Target, an endonuclease from Planctomycetota (possibly a single domain): MYYVYILQSLKTGKLYIGHTDNLARRLQEHNTGRGGKYTRQNSPWKLVYSEHRSDRSSAARREQYLKSTRGSQEKKKLAGVFV

Starting nanobody, numbered sequentially along its chain: QVQLVESGGGLVQAGGSLRLSCAASGRTSSIYLMGWFRQAQGKEREFVATIFFSDGKTYYTNSVKGRFTISRDDATNTVYLQMNSLKPEDTAIYYCAANGIAEGSTPSGRRLKDYWGQGTQVTVSS

Structure prediction before any mutation:
């Protein structure tokens, strides 16, 4: 079971999109500074959206779409940034 | 549906203390975090502190670390912000916030929503 997820920084409002097989662990990793410079600079993060995917390839493709220009409006809608 | 009610704001001298409370009611089982934001006049609302319900971990903005403590009473669904060593720059409207599962979510696609209290004024005189 894989998840595609959107986080929002409590500090800056910036979004982060990822995929994982363990959503709770991944959120904790981002919030403890184990995810890299961008995620440390914007911690703490809250979850704003998640969806299930049947396999990693499907999750990765969905993540790539939501990160792309074509997926930008859907990303914002799912995160509750635009009406 | 989550309703948040803040209390405990007021006027205090610099160096003093206040304790804010935020009682949550309604669909409180959907909440995964609660926290505090503040908005000083002429400024954008800023993050102050949060507590995650799953593991009890707390996070603070840098300017309040060591002075403010967020805590939770699970039995009453109430979150507190203990504010010590208050400074004039802490003067703001303090908002309680919660983040939880939005109405219309499905197991295959889950949205979360912010809920906000009405705010309570904290004024720190020098």
């Amino acid at each position: 079971m894989y998840y595609v997820y959107i986080l929002q920084s409590l500090k800056t409002g910036k979004l982060y999109i990822g995929h994982t097989d363990n959503l709770a662990r991944r959120l904790q990793e981002h919030n403890t500074g184990r995810g890299g410079k961008y995620t440390r600079q914007n911690s703490p993060w809250k979850l704003v959206y998640s969806e299930h995917r049947s396999d990693r390839s499907s999750a990765a493709r969905r993540e790539q779409y939501l990160k792309s220009t074509r997926g930008s409006q859907e990303k914002k809608k799912l995160a509750g940034v635009f009406v | 549906q989550v309703q948040l009610v803040e209390s405990g704001g007021g006027l205090v001298q610099a160096g003093g203390s206040l304790r804010l409370s935020c009682a949550a009611s309604g669909r409180t089982s959907s909440i995964y975090l609660m926290g505090w934001f503040r908005q000083a006049q002429g400024k954008e609302r800023e993050f102050v502190a949060t507590i995650f319900f799953s593991d009890g971990k707390t996070y603070y903005t840098n300017s309040v670390k060591g002075r403010f403590t967020i805590s939770r009473d699970d039995a009453t669904n109430t979150v507190y912000l203990q504010m010590n060593s208050l400074k004039p720059e802490d003067t703001a409207i303090y908002y309680c916030a919660a983040n939880g599962i939005a109405e219309g979510s499905t197991p295959s696609g889950r949205r979360l929503k912010d809920y906000w209290g009405q705010g309570t004024q904290v004024t720190v005189s020098s």

The site centers on the target strand W45–H52, with the L10 loop and the L23–T32 helix nearby. The nanobody's CDR3 pairs backbone to backbone with that strand, and its D114 forms a salt bridge with target K46. All structures and binding effects here are computed, and none is measured. Each step modifies the running best, initially the starting nanobody.

Step 1. What does Y32→G + L33→I + F52→L do?

Result: Predicted affinity falls sharply. Binder Y32 in CDR1 originally rests on target L47 and binder L33 on target K46, while F52 in CDR2 only grazes the target. The variant cannot be placed reliably, so the cost of losing two aromatic rings is only a suspicion.

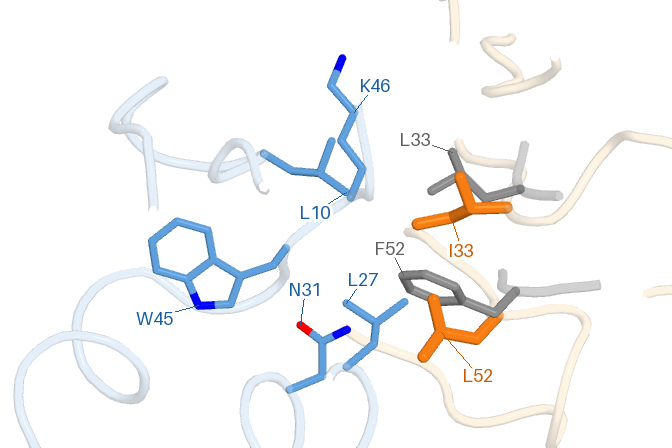
L33→I and F52→L near target L10, N31 and K46, with old side chains gray, new ones orange and target residues blue. Each close-up shows one of several predicted models, with close polar atoms joined by dashes; the text follows the consensus of the predictions, so the two can differ.

Step 2. How does D55→F + N99→F fare?

Result: It is predicted to bind better and becomes the running best. In CDR2, D55 makes no lasting contact, whereas F55 lies against target Q28 and T32. In CDR3, F99 keeps the contact with target K46 and adds L10. Both rings plausibly bury more surface, though their shares cannot be separated.

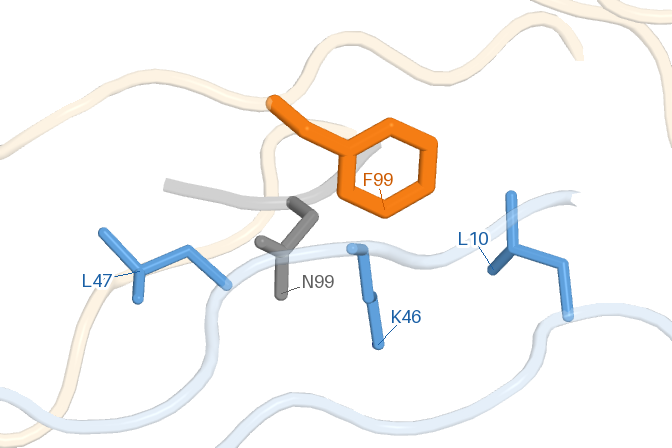
N99→F beside target L10, K46 and L47.

Step 3. What follows from G100→A + P107→S in CDR3?

Result: Predicted affinity is about unchanged, and the running best stays. Neither residue at binder position 100 engages the target. S107 loosens proline's hold on target H52 and R53, which suggests that these contacts are dispensable.

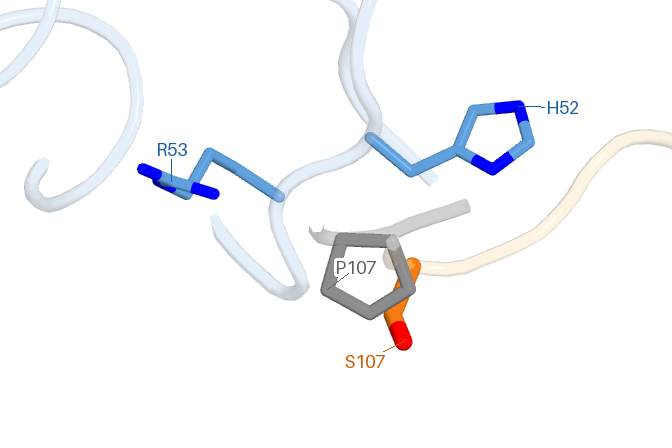
P107→S beside target H52 and R53.

Step 4. What about F55→S + Y59→N + F99→D + R110→E?

Result: This variant is predicted to bind far worse. S55 only skims target Q28, N59 in CDR2 loses tyrosine's hydrogen bond to the target N31 backbone, and D99 no longer reaches target L10. E110 in CDR3 gives up the backbone bond to target S50, although binder G109 takes it over. Replacing three rings with small polar groups probably leaves too little buried.

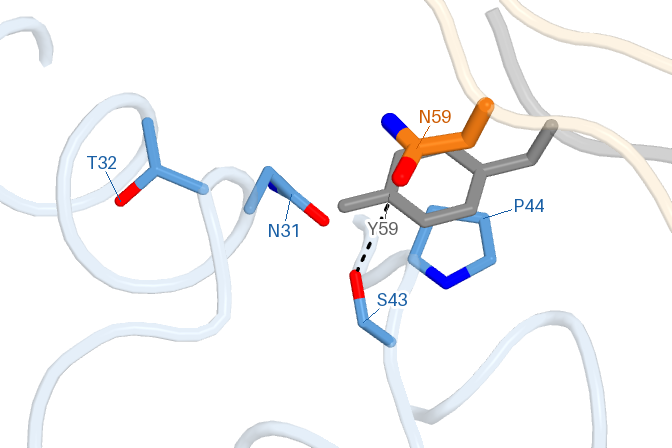
Y59→N near target N31, S43 and P44.

Step 5. How does Y32→I + F52→S + S54→T compare?

Result: Predicted affinity drops steeply, and no dependable complex emerges. In the running best, Y32 leans on target L27 and hydrogen-bonds to the target L47 backbone, F52 covers target N31 and P44, and S54 is peripheral. Isoleucine cannot make that side-chain bond, and serine offers much less surface than phenylalanine.

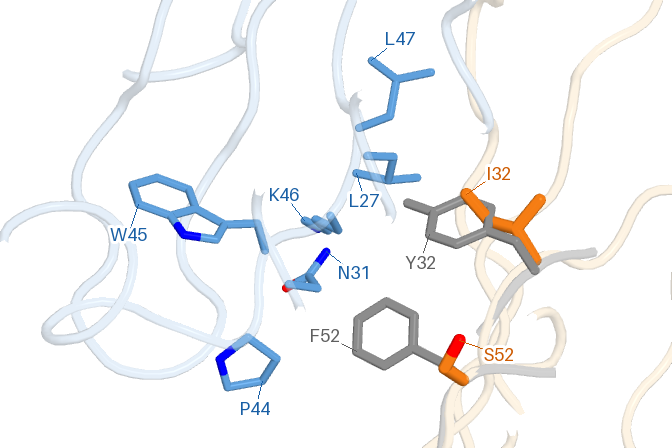
Y32→I and F52→S laid onto the earlier design's pose, near target L27, N31, P44 and L47.

Step 6. What is the effect of F55→D + F99→L + P107→E?

Result: Binding is predicted to be much weaker, with an uncertain placement. Both rings from step 2 are gone, and an acid replaces the proline beside target H52. Any of the three could be responsible.

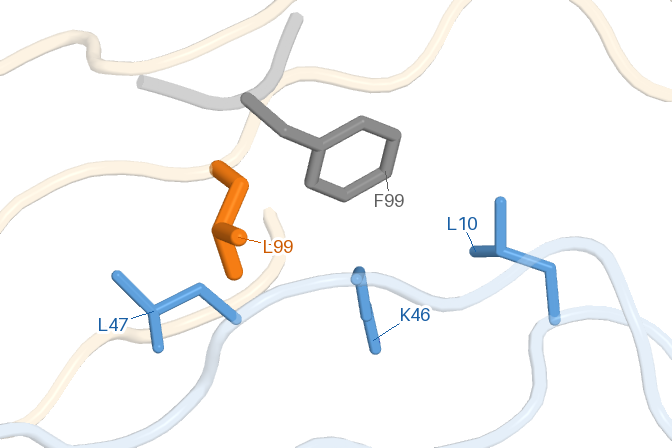
F99→L near target L10, K46 and L47.

Step 7. And F99→L + P107→E + R110→I?

Result: The variant is again predicted to bind far worse, and its position is unresolved. Keeping F55 is therefore not enough. Suspicion falls on the two substitutions shared with step 6, though β-branched I110 might also disturb the pairing with target S50.

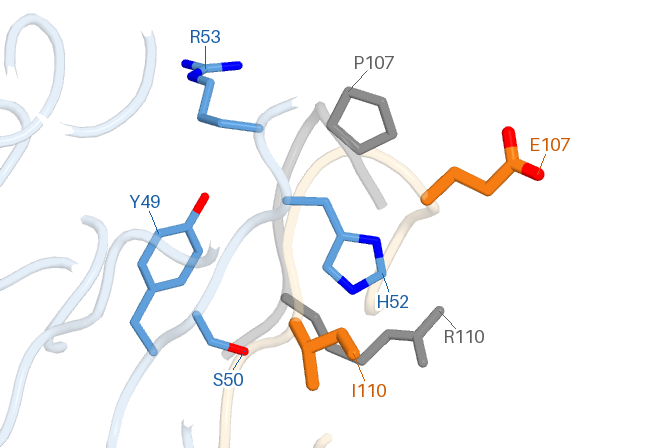
R110→I and P107→E near target S50, H52 and R53.

Step 8. What does Y59→F + F99→L + S108→D + L112→K bring?

Result: Predicted affinity falls a long way. F59 lacks the hydroxyl that bonds to target N31, and L99 misses target L10. In CDR3, D108 loses a backbone bond to target Y49. L112 lies across target L47, V48 and Y49 and pairs with the V48 backbone, but K112 merely brushes V48, so a charge seems ill suited to this nonpolar patch.

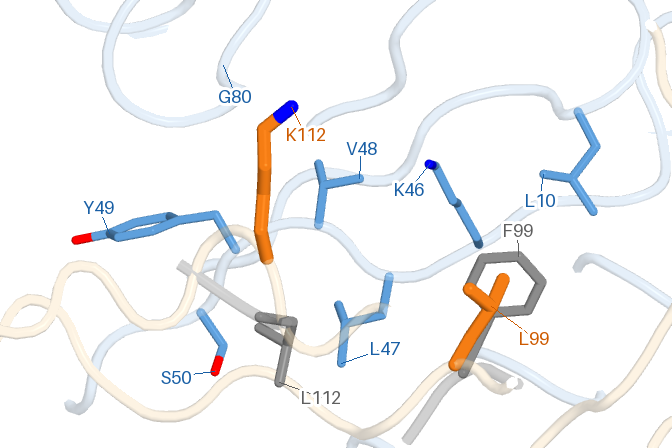
L112→K and F99→L near target L10, K46, V48 and Y49.

Step 9. What happens with L33→H + F99→K?

Result: It is predicted to bind much worse, and no trustworthy pose is found. L33 hardly engages the target in the running best. The likelier trouble is K99, which would put a positive charge beside target K46 and nonpolar L10.

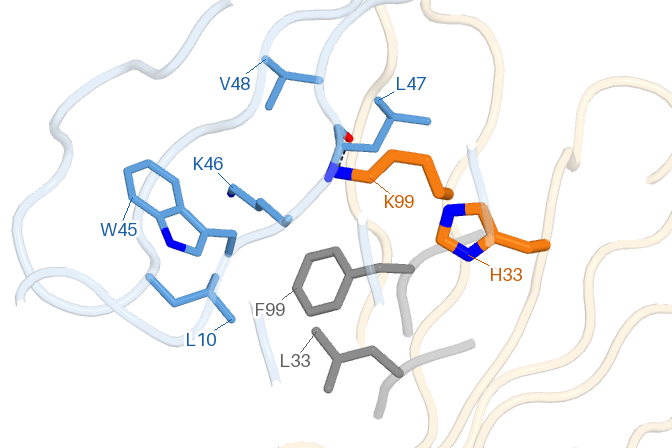
F99→K and L33→H near target L10, W45 and K46.

Step 10. How does F99→E + R111→Q perform?

Result: Predicted affinity falls. E99 forms a salt bridge with target K46 but loses L10, while Q111 in CDR3 stays against target L78 and bonds to the backbone of target K77 and L78. The new polar contacts apparently do not repay the lost nonpolar ones.

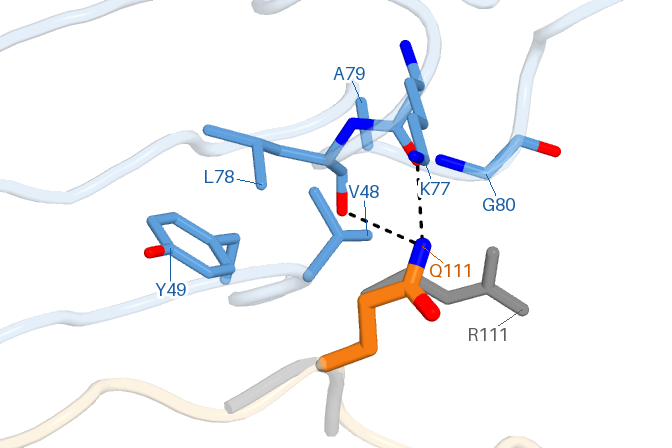
R111→Q near target Y49, K77 and L78.

Step 11. What comes of Y32→F + L33→S + F55→D + F99→L?

Result: Predicted binding weakens greatly, and the pose is too uncertain to read. F32 lacks the hydroxyl for bonding to target L47, but the rings at binder positions 55 and 99 also disappear, so the hydroxyl's worth remains unknown.

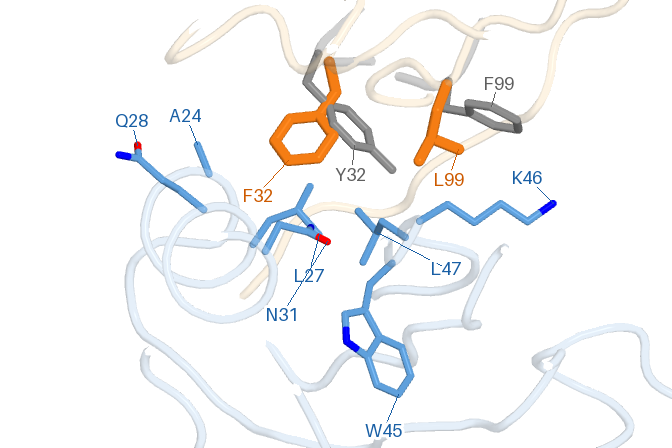
Y32→F and F99→L laid onto the earlier design's pose, near target L27, K46 and L47.

Step 12. What does T50→L + F55→T + Y59→T do in CDR2?

Result: The variant is predicted to bind worse. L50 gains a firmer contact with target P44, and T55 hydrogen-bonds to target Q28 but leaves T32. T59 loses all of tyrosine's contacts with target N31, S43 and P44. Threonine is probably too short to cover what the rings do.

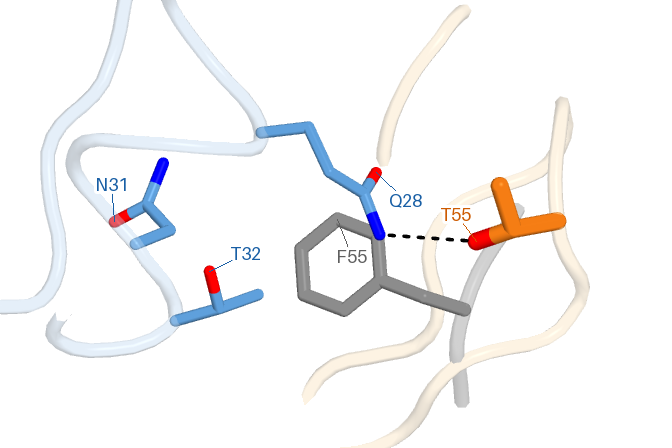
F55→T beside target Q28, N31 and T32.

Step 13. What about I101→W + A102→P + G109→F + L112→F in CDR3?

Result: Predicted affinity rises, making this the running best. W101 keeps isoleucine's contacts with target A24, L27 and L47 and adds L23. F109 settles on target Y49, which glycine only skirts, and F112 extends to target S50 while retaining the V48 pairing. P102 makes no contact. The added nonpolar surface seems to outweigh two lost backbone bonds to target H52, though no substitution can be credited alone.

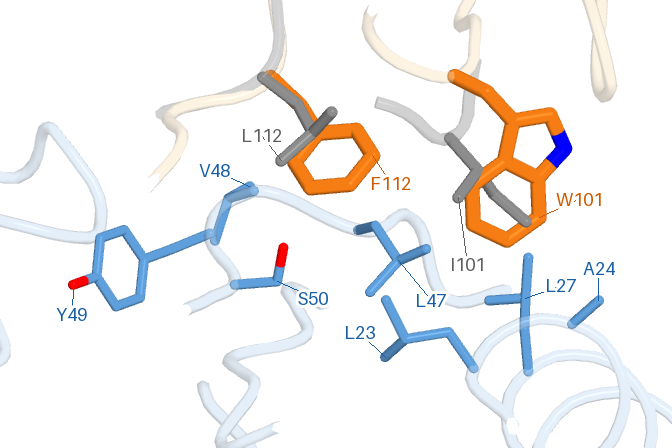
L112→F and I101→W near target L23, A24, L47 and S50.

Step 14. How does Y32→N + F55→Y + R111→K + D114→E fare?

Result: It is predicted to bind far worse. Y55 adds a hydrogen bond to target Q28, K111 meets target L78, and E114 preserves the salt bridge to target K46. N32, however, loses both target L27 and the bond to L47, making it the leading suspect.

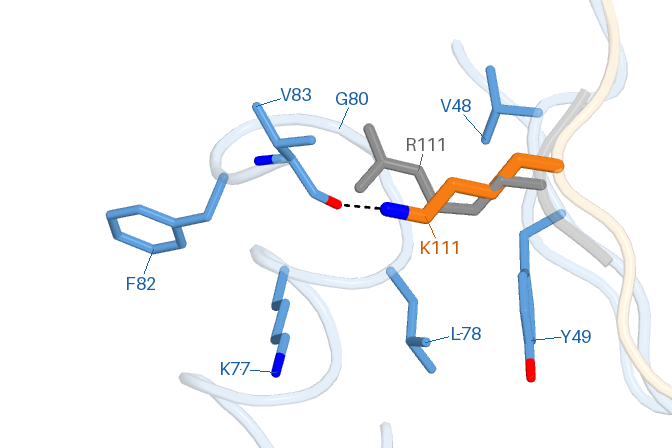
R111→K near target Y49, K77 and L78.

Step 15. What follows from F99→M + R110→L + R111→A + D114→E?

Result: Predicted affinity declines. M99 misses target L10, A111 loses arginine's light contacts, and binder F112 no longer pairs with target V48, any of which may contribute. E114 keeps the salt bridge, and L110 keeps the bond to target S50, as a backbone interaction allows.

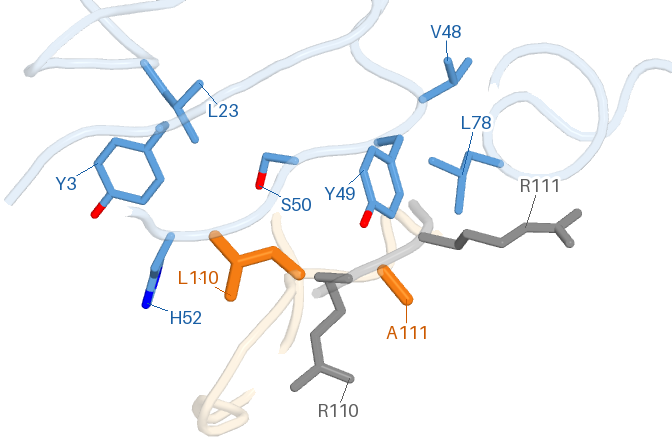
R110→L and R111→A near target V48, S50 and L78.

Step 16. What is the effect of F52→I + F99→L + F109→G?

Result: Predicted affinity falls heavily. I52 holds target N31 but loses P44, and G109 trades contact with target Y49 for a backbone bond to S50. L99 still reaches target L10 and K46. The contacts only partly explain so large a drop, although three rings are lost.

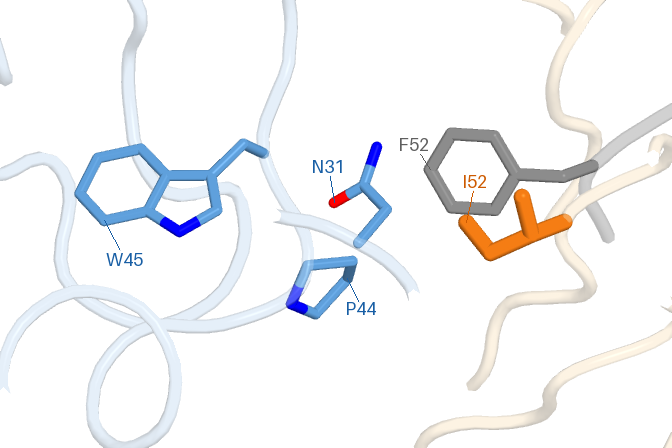
F52→I beside target N31, P44 and W45.

Step 17. How does L33→S + P107→N + R111→F compare?

Result: It is predicted to bind better and becomes the running best. F111 sits against target Y49 and L78, which arginine only grazes. S33 makes no contact, and N107 stays at the fringe of target H52. The new ring is thus the likeliest source of the gain.

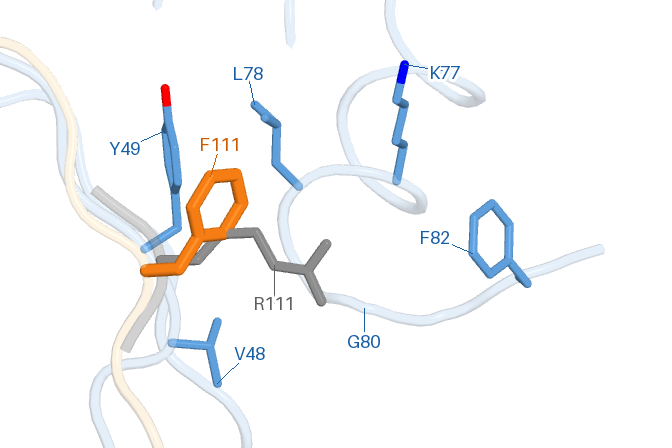
R111→F near target V48, Y49 and L78.

Step 18. What does F55→D + F111→R do?

Result: Predicted affinity falls. D55 hydrogen-bonds to target Q28 and R111 to the target K77 backbone, but the rings' contacts with the target helix and with target Y49 and L78 vanish. Polar bonds again seem a poor trade for buried surface.

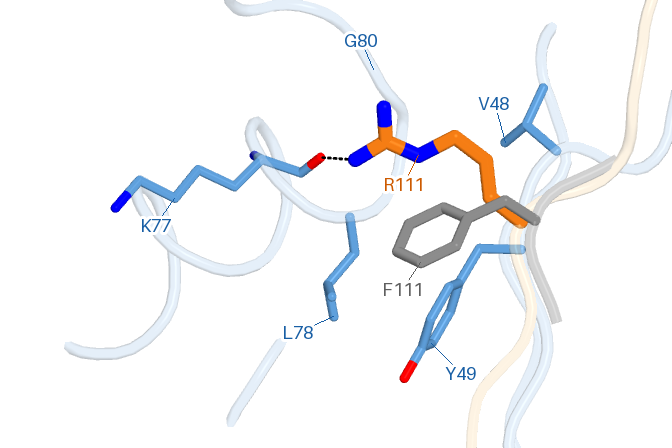
F111→R near target Y49, K77 and L78.

The best design overall comes from step 17 and carries the substitutions of steps 2, 13 and 17. It is predicted to bind far better than the start, with a confidently modelled interface.

Final sequence: QVQLVESGGGLVQAGGSLRLSCAASGRTSSIYSMGWFRQAQGKEREFVATIFFSFGKTYYTNSVKGRFTISRDDATNTVYLQMNSLKPEDTAIYYCAAFGWPEGSTNSFRFFKDYWGQGTQVTVSS

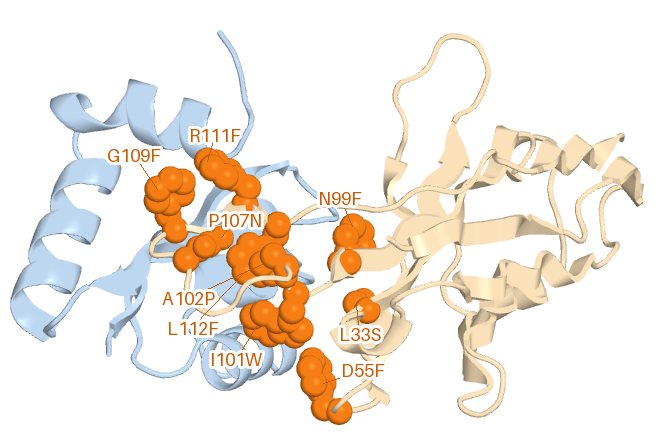
The final complex, with the target pale blue, the binder pale orange and side chains that differ from the start as orange spheres.

For this target, the predictions favor a paired strand flanked by aromatic side chains. Binder positions 108, 110 and 112 bond through their backbones to target H52, S50 and V48, and D114 supplies an acid for target K46. Around them, CDR3 does best with F99 on target L10 and K46, W101 on target L23, A24 and L47, F109 and F111 around target Y49, and F112 along the strand. Binder Y32 and Y59 offer both rings and hydroxyls for the backbone of target L47 and N31, while F52 and F55 cover target P44 and the Q28–T32 stretch. Framework F37 and F47 meet target L10.

Binder positions 33 and 107 appear to tolerate small polar residues. The predictions disfavor replacing the rings with smaller, aliphatic or charged side chains, especially at binder positions 32, 52 and 99, even when a hydrogen bond or salt bridge is gained. Because every step combines substitutions, that overall pattern is firmer than the verdict on any one residue.